Substitutions in a minibinder against human NEURL4

An arginine projected from a loop of the target, human Neuralized-like protein 4 (NEURL4), into a cluster of acidic side chains on a 96-residue helical minibinder. All structures and binding effects described here were predicted by computer, not measured in a laboratory.

Target sequence: TLEFLENHGKNILLSNGNRTATRVASYNQGIVVINQPLVPQLLVQVRIDFLNRQWTSSLVLGVITCAPERLNFPASACALKRAAWLLRGRGVFHNGLKICEKFGPNLDTCPEGTILGLRLDSSGGLHLHVNGVDQGVAVPDVPQPCHALVDLYGQCEQVTIVNP

Starting binder: DELERKIEEIIYRAFELVEKGELEEALELIVEAIRLAVENKDKDLLVWAIYIIANIAQELGDPELLEKVLELAEEAYELTKDPEIKWLIEYLEKDL

The predicted pose of the binder on its target:
């Protein structure tokens, strides 16, 4: 069963059998990781439950390719120094380097109720799904194993893992 | 340890400046961070700093700077043997 790992950002409270993550303070320290690595048959989906529009930036979505159980998380996903492939706003980033200027919808404008999904294709391509619709390959060849990551940043205060 | 934290803070500050569009100031900071990381023999911070200077060079669109960053990345690879630097070199070479 998909759950968020107990190792998470310090402002996160897990509930609903560790399937719901809530950022309970500040605007950061909200990194959560899915407990199973991505495989081609697995679509990991989260629903945006609560947003606080006083912030201009919202959640970051992506994968890490290092072992997540003992990882020391920075304050935000954008400060992950290695082994990170991130979707932020409309951009795709690897370890702080912008590798794609525009991909998919702008995550900063996704409303409450949006369901965001990540999966690998058979070639190791990382796909973003939005409300069940495949947005295509964000990253063409992600090293495996990798784990899905959500940073409940800024606007995003709560997400819940949902079944496809 | 204290120097390692200082280097890390400089790199993160440079990243924040890039996010604000203050590219020239970010460049000045990241060059200093690279120098300190090399002197301190901090391989992990060197790798991260090289990624950040590559991003800055890309955002500035300066081909001369991109060539210098590629040279720095090649030197960093010799110092660290980190496969993430090898990935970066291959990425940068596509644009040169």
């Amino acid at each position: 069963t998909l759950e968020f790992l107990e190792n998470h950002g310090k402002n996160i409270l897990l509930s609903n059998g560790n399937r719901t993550a809530t950022r309970v303070a500040s605007y950061n320290q909200g990194i959560v990781v899915i407990n199973q690595p991505l495989v081609p048959q697995l679509l990991v989906q989260v629903r945006i439950d609560f947003l606080n529009r006083q912030w201009t930036s919202s959640l970051v979505l992506g994968v890490i390719t290092c072992a997540p159980e003992r990882l020391n998380f920075p304050a935000s996903a954008c400060a992950l120094k290695r082994a990170a492939w991130l979707l932020r706003g409309r951009g795709v980033f690897h370890n702080g380097l912008k590798i794609c200027e525009k991909f998919g919808p702008n995550l900063d404008t996704c409303p409450e109720g949006t369901i965001l999904g990540l999966r690998l294709d058979s070639s190791g391509g990382l796909h973003l799904h939005v409300n069940g619709v495949d947005q295509g390959v964000a990253v063409p060849d992600v090293p495996q194993p990798c784990h899905a990551l959500v940073d409940l940043y800024g606007q995003c205060e709560q997400v819940t893992i949902v079944n496809p | 340890d204290e120097l390692e934290r200082k280097i890390e803070e400089i790199i993160y500050r440079a990243f924040e400046l890039v996010e604000k569009g203050e590219l020239e100031e970010a460049l000045e900071l990241i060059v200093e961070a690279i120098r300190l990381a090399v002197e301190n023999k901090d391989k992990d911070l060197l790798v991260w700093a090289i990624y950040i200077i590559a991003n800055i060079a890309q955002e500035l669109g300066d081909p001369e700077l991109l060539e210098k960053v590629l040279e720095l990345a090649e030197e960093a690879y010799e110092l660290t043997k980190d496969p993430e630097i090898k990935w970066l070199i291959e990425y940068l070479e596509k644009d040169l």

That arginine, Arg82, formed salt bridges with the binder's Asp44, Asp82 and Glu84. Binder helix 1 lay against the target's Cys78, Ala79 and Lys81, helix 3 followed the target from His94 to Lys98, and helix 5 reached its Trp85 and Ile99. Each mutant was made from the best design so far, called the baseline, and compared with it.

The Glu8Gln/Lys43Glu mutant was predicted to enhance affinity. Binder Glu8 had packed against target Lys81 and paired with its charge, whereas glutamine only grazed it. Binder position 43 made no lasting contact in either form. Elsewhere, the binder's Tyr12 gained packing against target Cys78, and its Phe15 against target Phe93 and Gly96, while its Glu84 lost a hydrogen bond to target His94. Closer seating of helix 1, or the removal of a positive charge from a binder facing a basic site, may have helped. Neither substitution was tested alone, and both entered the baseline.

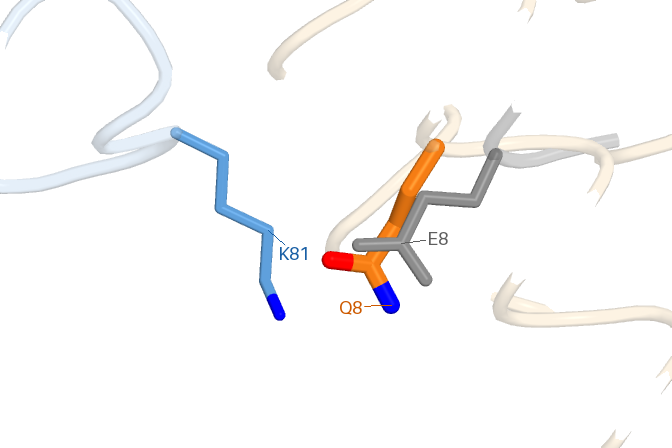
Glu8Gln beside target Lys81, with the old side chain in gray, the new one in orange and the target residue in blue. Dashes in these pictures mark polar contacts in a single prediction; the text follows the consensus of the predictions, so the two can differ.

Against this baseline, Gln8Glu/Glu19Asp/Glu84Asp likely lost on predicted binding. Binder Glu8 recovered its salt bridge to target Lys81, and Asp19 still paired with target Arg88 but gave up packing against Phe93. Binder Glu84 had hydrogen-bonded to the target's Asn95 and Ala83 backbone; aspartate, one carbon shorter, instead leaned on target Arg82 and formed a salt bridge there. Binder Trp48 also lost its hydrogen bond to the target's Asn95 backbone. The added charge pairs may have been poor compensation for these directional bonds, and the mutant was set aside.

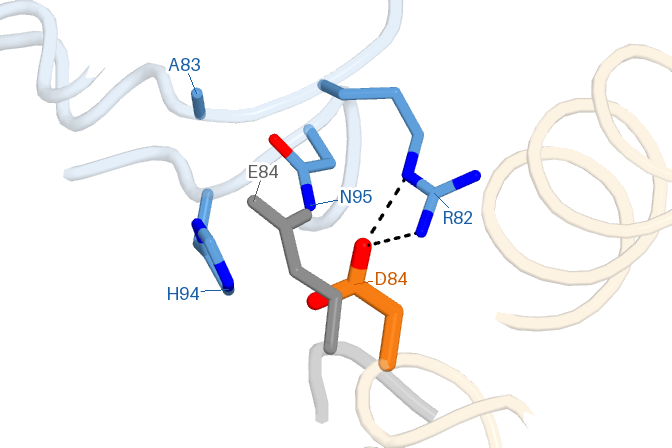
Glu84Asp with target Arg82, Ala83, His94 and Asn95.

Gln8Glu/Phe15Leu/Glu19Asp gave a far worse binder in the prediction. The ring of binder Phe15 had rested against target Cys78, Phe93 and Gly96, but neither Leu15 nor nearby Asp19 held a stable contact. The binder's Tyr12, Trp48 and Ile52 also lost their contacts with target Cys78, Asn95 and Gly96, respectively, although Glu8 again paired with target Lys81. Leucine is hydrophobic but lacks a broad, flat face, so it may have left this patch poorly filled. The baseline stood.

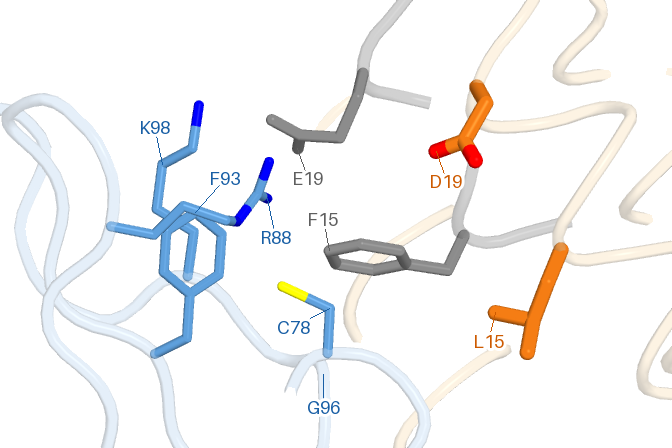
Phe15Leu and Glu19Asp with target Cys78, Arg88, Phe93, Gly96 and Lys98.

In this binder, Tyr51Thr/Asp82Lys sharply reduced predicted binding. Binder Tyr51 had hydrogen-bonded to target His94 and lain across His94, Asn95 and Leu97, while binder Asp82 had paired with target Arg82. The mutant could not be placed reliably on the target, so its contacts were unknown. Losing the ring and putting a positive charge near an arginine were both plausible causes, and neither substitution was kept.

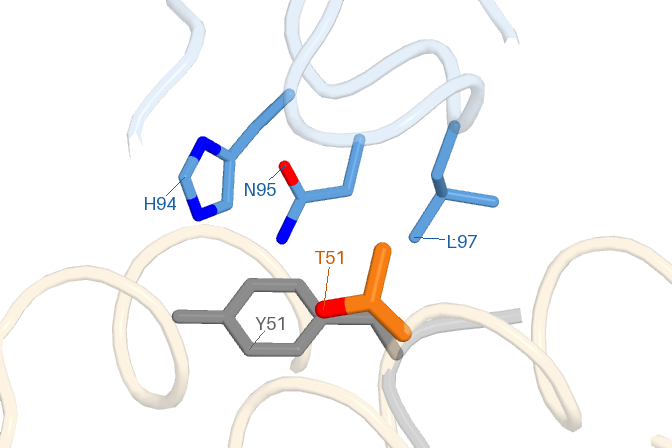
Tyr51Thr with target His94, Asn95 and Leu97.

The Gln8Glu/Glu19Asp/Gln58His mutant was computed to lower affinity. Binder Gln58 had hydrogen-bonded to the backbone of target Lys98, and histidine found no lasting partner. Binder Glu8 and Asp19 formed salt bridges with target Lys81 and Arg88, though Asp19 did not pack against target Phe93. A rigid imidazole may have been unable to reach where the flexible amide had, but that substitution was not isolated. The baseline was unchanged.

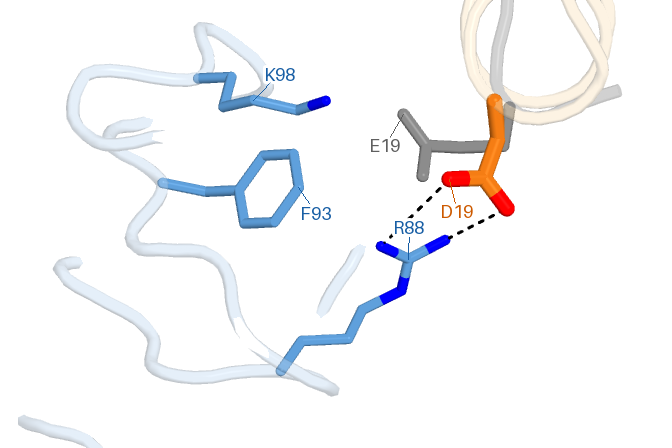
Glu19Asp with target Arg88, Phe93 and Lys98.

Compared with the baseline, Phe15Tyr/Glu59Ser/Asp82Gln likely lost by a wide margin on modelled binding. The substitutions added a hydroxyl to a ring that had packed against target Cys78, Phe93 and Gly96, and removed the carboxylates paired with target Lys98 and Arg82. No trustworthy arrangement of the complex emerged, so crowding at the ring could not be distinguished from weaker charge attraction. The mutant was dropped.

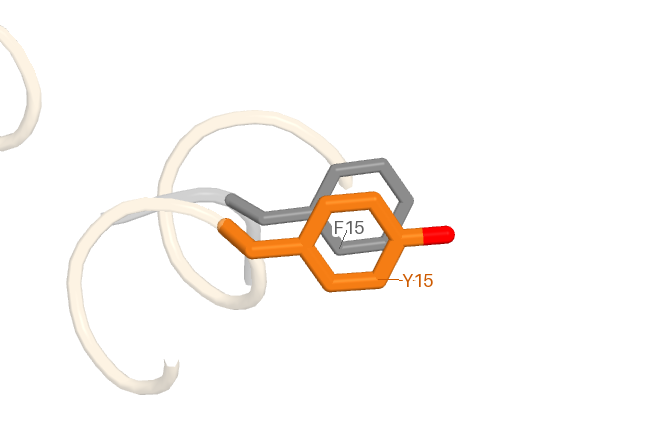
Phe15Tyr, with the old binder laid onto the new pose and no target residue near enough to draw.

Leu3Lys/Gln8Glu/Glu19Asp/Leu96Lys made a slightly better binder, as predicted. Binder Glu8 regained the salt bridge to target Lys81, and Asp19 kept the one to target Arg88 while losing contact with Phe93. Binder Phe15 added packing against target Arg88, and binder Glu84 recovered its hydrogen bond to target His94. Neither new lysine engaged the target, nor had the leucines they replaced. Since Gln8Glu/Glu19Asp had also appeared in losing mutants, its companions probably mattered, though the contacts did not show how the lysines might help. All four substitutions were carried forward.

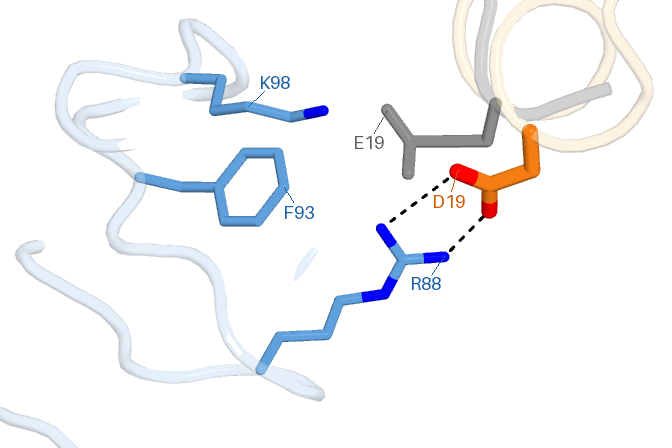
Glu19Asp alongside target Arg88, Phe93 and Lys98.

In the new baseline, Lys20Glu/Asn55Glu/Glu84Asn greatly reduced computed binding. Binder Asn55 had hydrogen-bonded to the target backbone at Gly96 and Lys98, and glutamate kept only the Lys98 bond. An amide can both donate and accept hydrogen bonds, whereas a carboxylate only accepts them. Binder Asn84 held on to target Asn95 but lost Arg82, Ala83 and His94, and binder Tyr51 lost its hydrogen bond to His94 too. With binder position 20 making no regular contact before or after, the thinned polar network seemed the likeliest cause. Nothing was retained.

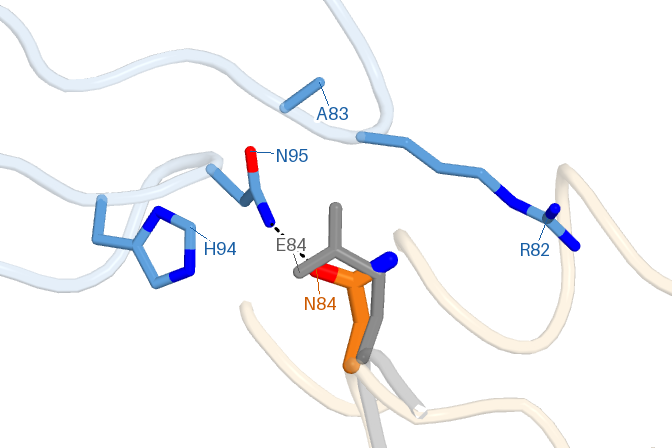
Glu84Asn with target Arg82, Ala83, His94 and Asn95.

Tyr51Thr alone was predicted to be a strongly affinity-reducing change. Once again, the complex could not be modelled with confidence. Short, branched threonine presumably could neither cover target His94, Asn95 and Leu97 nor put its hydroxyl where tyrosine's had been. This rejected mutant suggested that losing the tyrosine could have accounted for the earlier Tyr51Thr/Asp82Lys result, without showing that Asp82Lys was harmless.

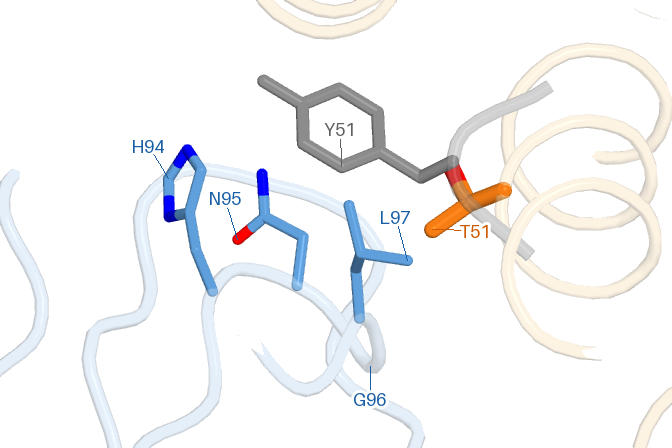
Tyr51Thr with target His94, Asn95, Gly96 and Leu97.

Against the baseline, Asp44Glu likely tied on predicted binding. The longer side chain exchanged a salt bridge with target Arg82 for packing against target Lys81, which binder Glu8 now packed against as well. The gains and losses apparently balanced, and the baseline kept its aspartate.

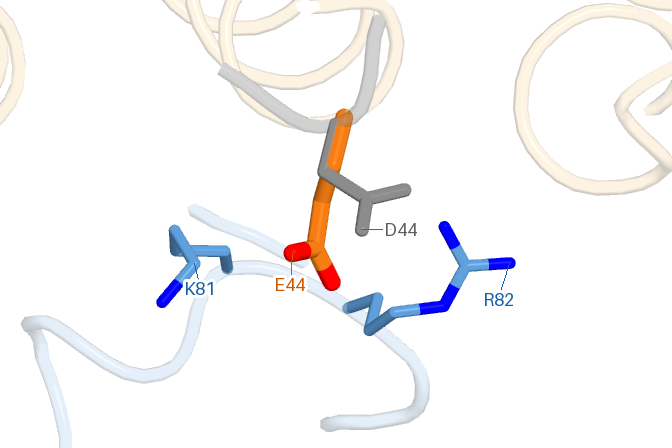
Asp44Glu with target Lys81 and Arg82.

Val18Ser/Asp44Glu/Leu79Arg brought essentially no change in expected binding. Binder Glu44 only brushed target Lys81 and Arg82, without the former salt bridge, and positions 18 and 79 made no persistent contact in either form. Binder Trp87 gained packing against target Leu97, while binder Phe15 lost target Arg88 and binder Asn55 lost its hydrogen bond to target Gly96. These shifts may have offset one another, and the mutant was not adopted.

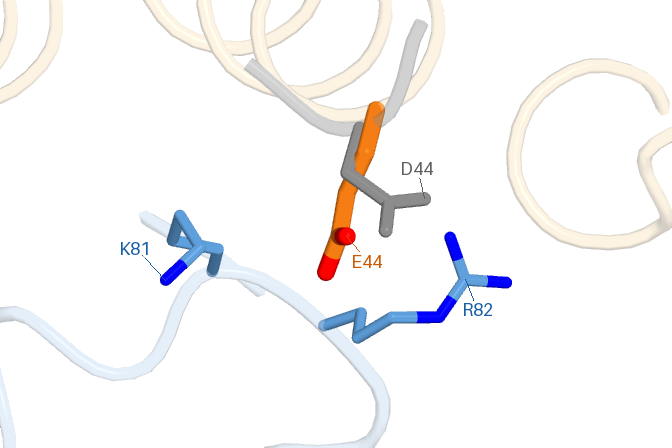
Asp44Glu beside target Lys81 and Arg82.

In this binder, Val47Ile did not appreciably alter predicted binding. Valine had made no sustained contact, and isoleucine's extra carbon just reached target Arg82, probably burying little surface. Binder Tyr51 lost its hydrogen bond to target His94, hinting that the ring's packing mattered more than that bond. Valine stayed.

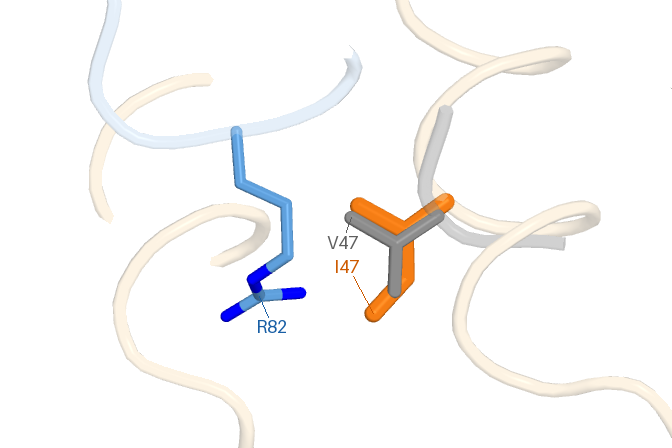
Val47Ile with target Arg82.

The Asp44Glu/Lys81Asp mutant was modelled as slightly affinity-enhancing. Binder Glu44 packed against both Lys81 and Arg82 of the target, replacing aspartate's salt bridge to Arg82. The binder's own position 81, in a loop, had no stable target contact as lysine or aspartate. Because Asp44Glu alone had tied with the same baseline, Lys81Asp appeared to tip the balance, perhaps through longer-range attraction to the basic target loop. Both substitutions joined the baseline.

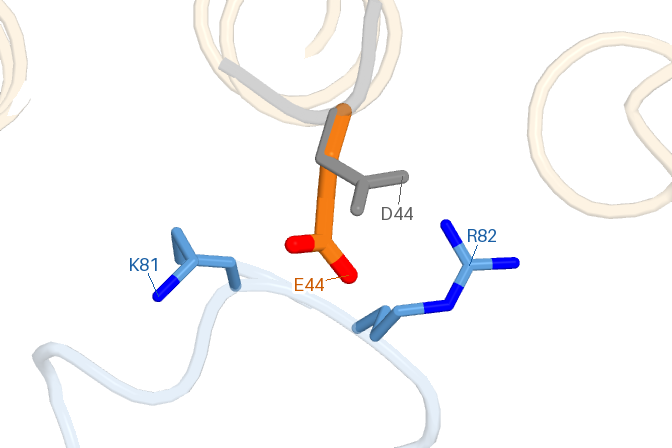
Asp44Glu near target Lys81 and Arg82.

Against that baseline, Glu44Tyr/Leu88Ile likely lost heavily on predicted binding. Binder Tyr44 still lay against target Lys81 and Arg82, binder Ile88 firmed up a marginal contact with target Leu97, and binder Val47 gained packing against target Arg82. However, hydrogen bonds disappeared between binder Trp48 and the target's Asn95 backbone, and from binder Tyr51 and Glu84 to target His94. Altered bulk or the lost negative charge may have shifted the binder away from these partners. The mutant was discarded.

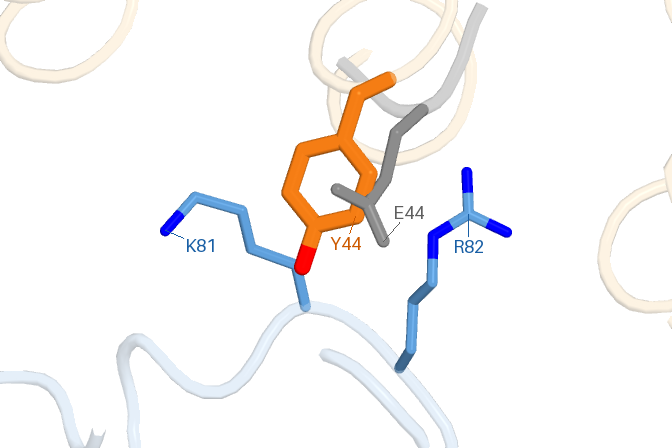
Glu44Tyr with target Lys81 and Arg82.

The best design overall was therefore the baseline established by Asp44Glu/Lys81Asp. It differed from the start by Leu3Lys/Glu19Asp/Lys43Glu/Asp44Glu/Lys81Asp/Leu96Lys, position 8 having returned to glutamate. Its predicted binding was far better than the starting design's, and its interface was modelled with confidence.

Final binder: DEKERKIEEIIYRAFELVDKGELEEALELIVEAIRLAVENKDEELLVWAIYIIANIAQELGDPELLEKVLELAEEAYELTDDPEIKWLIEYLEKDK

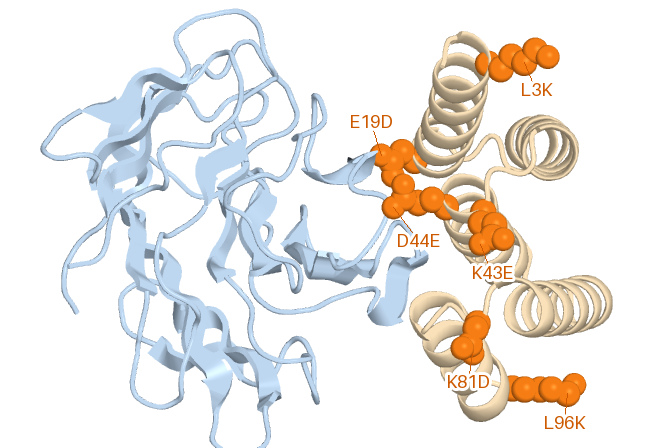
The whole final complex, with the target in pale blue, the binder in pale orange and side chains that differ from the start as orange spheres.

Taken together, the predictions favored a binder with aromatic packing, well-placed hydrogen bonds and an acidic rim. The clearest need was for binder Tyr51 over the target's His94, Asn95 and Leu97. Evidence from combined substitutions also favored binder Phe15 against target Cys78, Phe93 and Gly96, the amides of binder Asn55 and Gln58 along the target backbone, and binder Glu84 reaching target Ala83, His94 and Asn95. The binder's Tyr12, Trp48, Trp87 and Tyr91 supplied further packing but were never varied.

Acidic side chains at binder positions 8, 19, 44, 59 and 82 suited the target's lysines and arginines, with latitude for glutamine at 8 and either acid at 19 and 44. The predictions disfavored threonine at binder position 51, along with mutants that put leucine or tyrosine at 15, replaced the amides at 55 or 58, shortened residue 84, or removed the negative charge at 44, 59 or 82.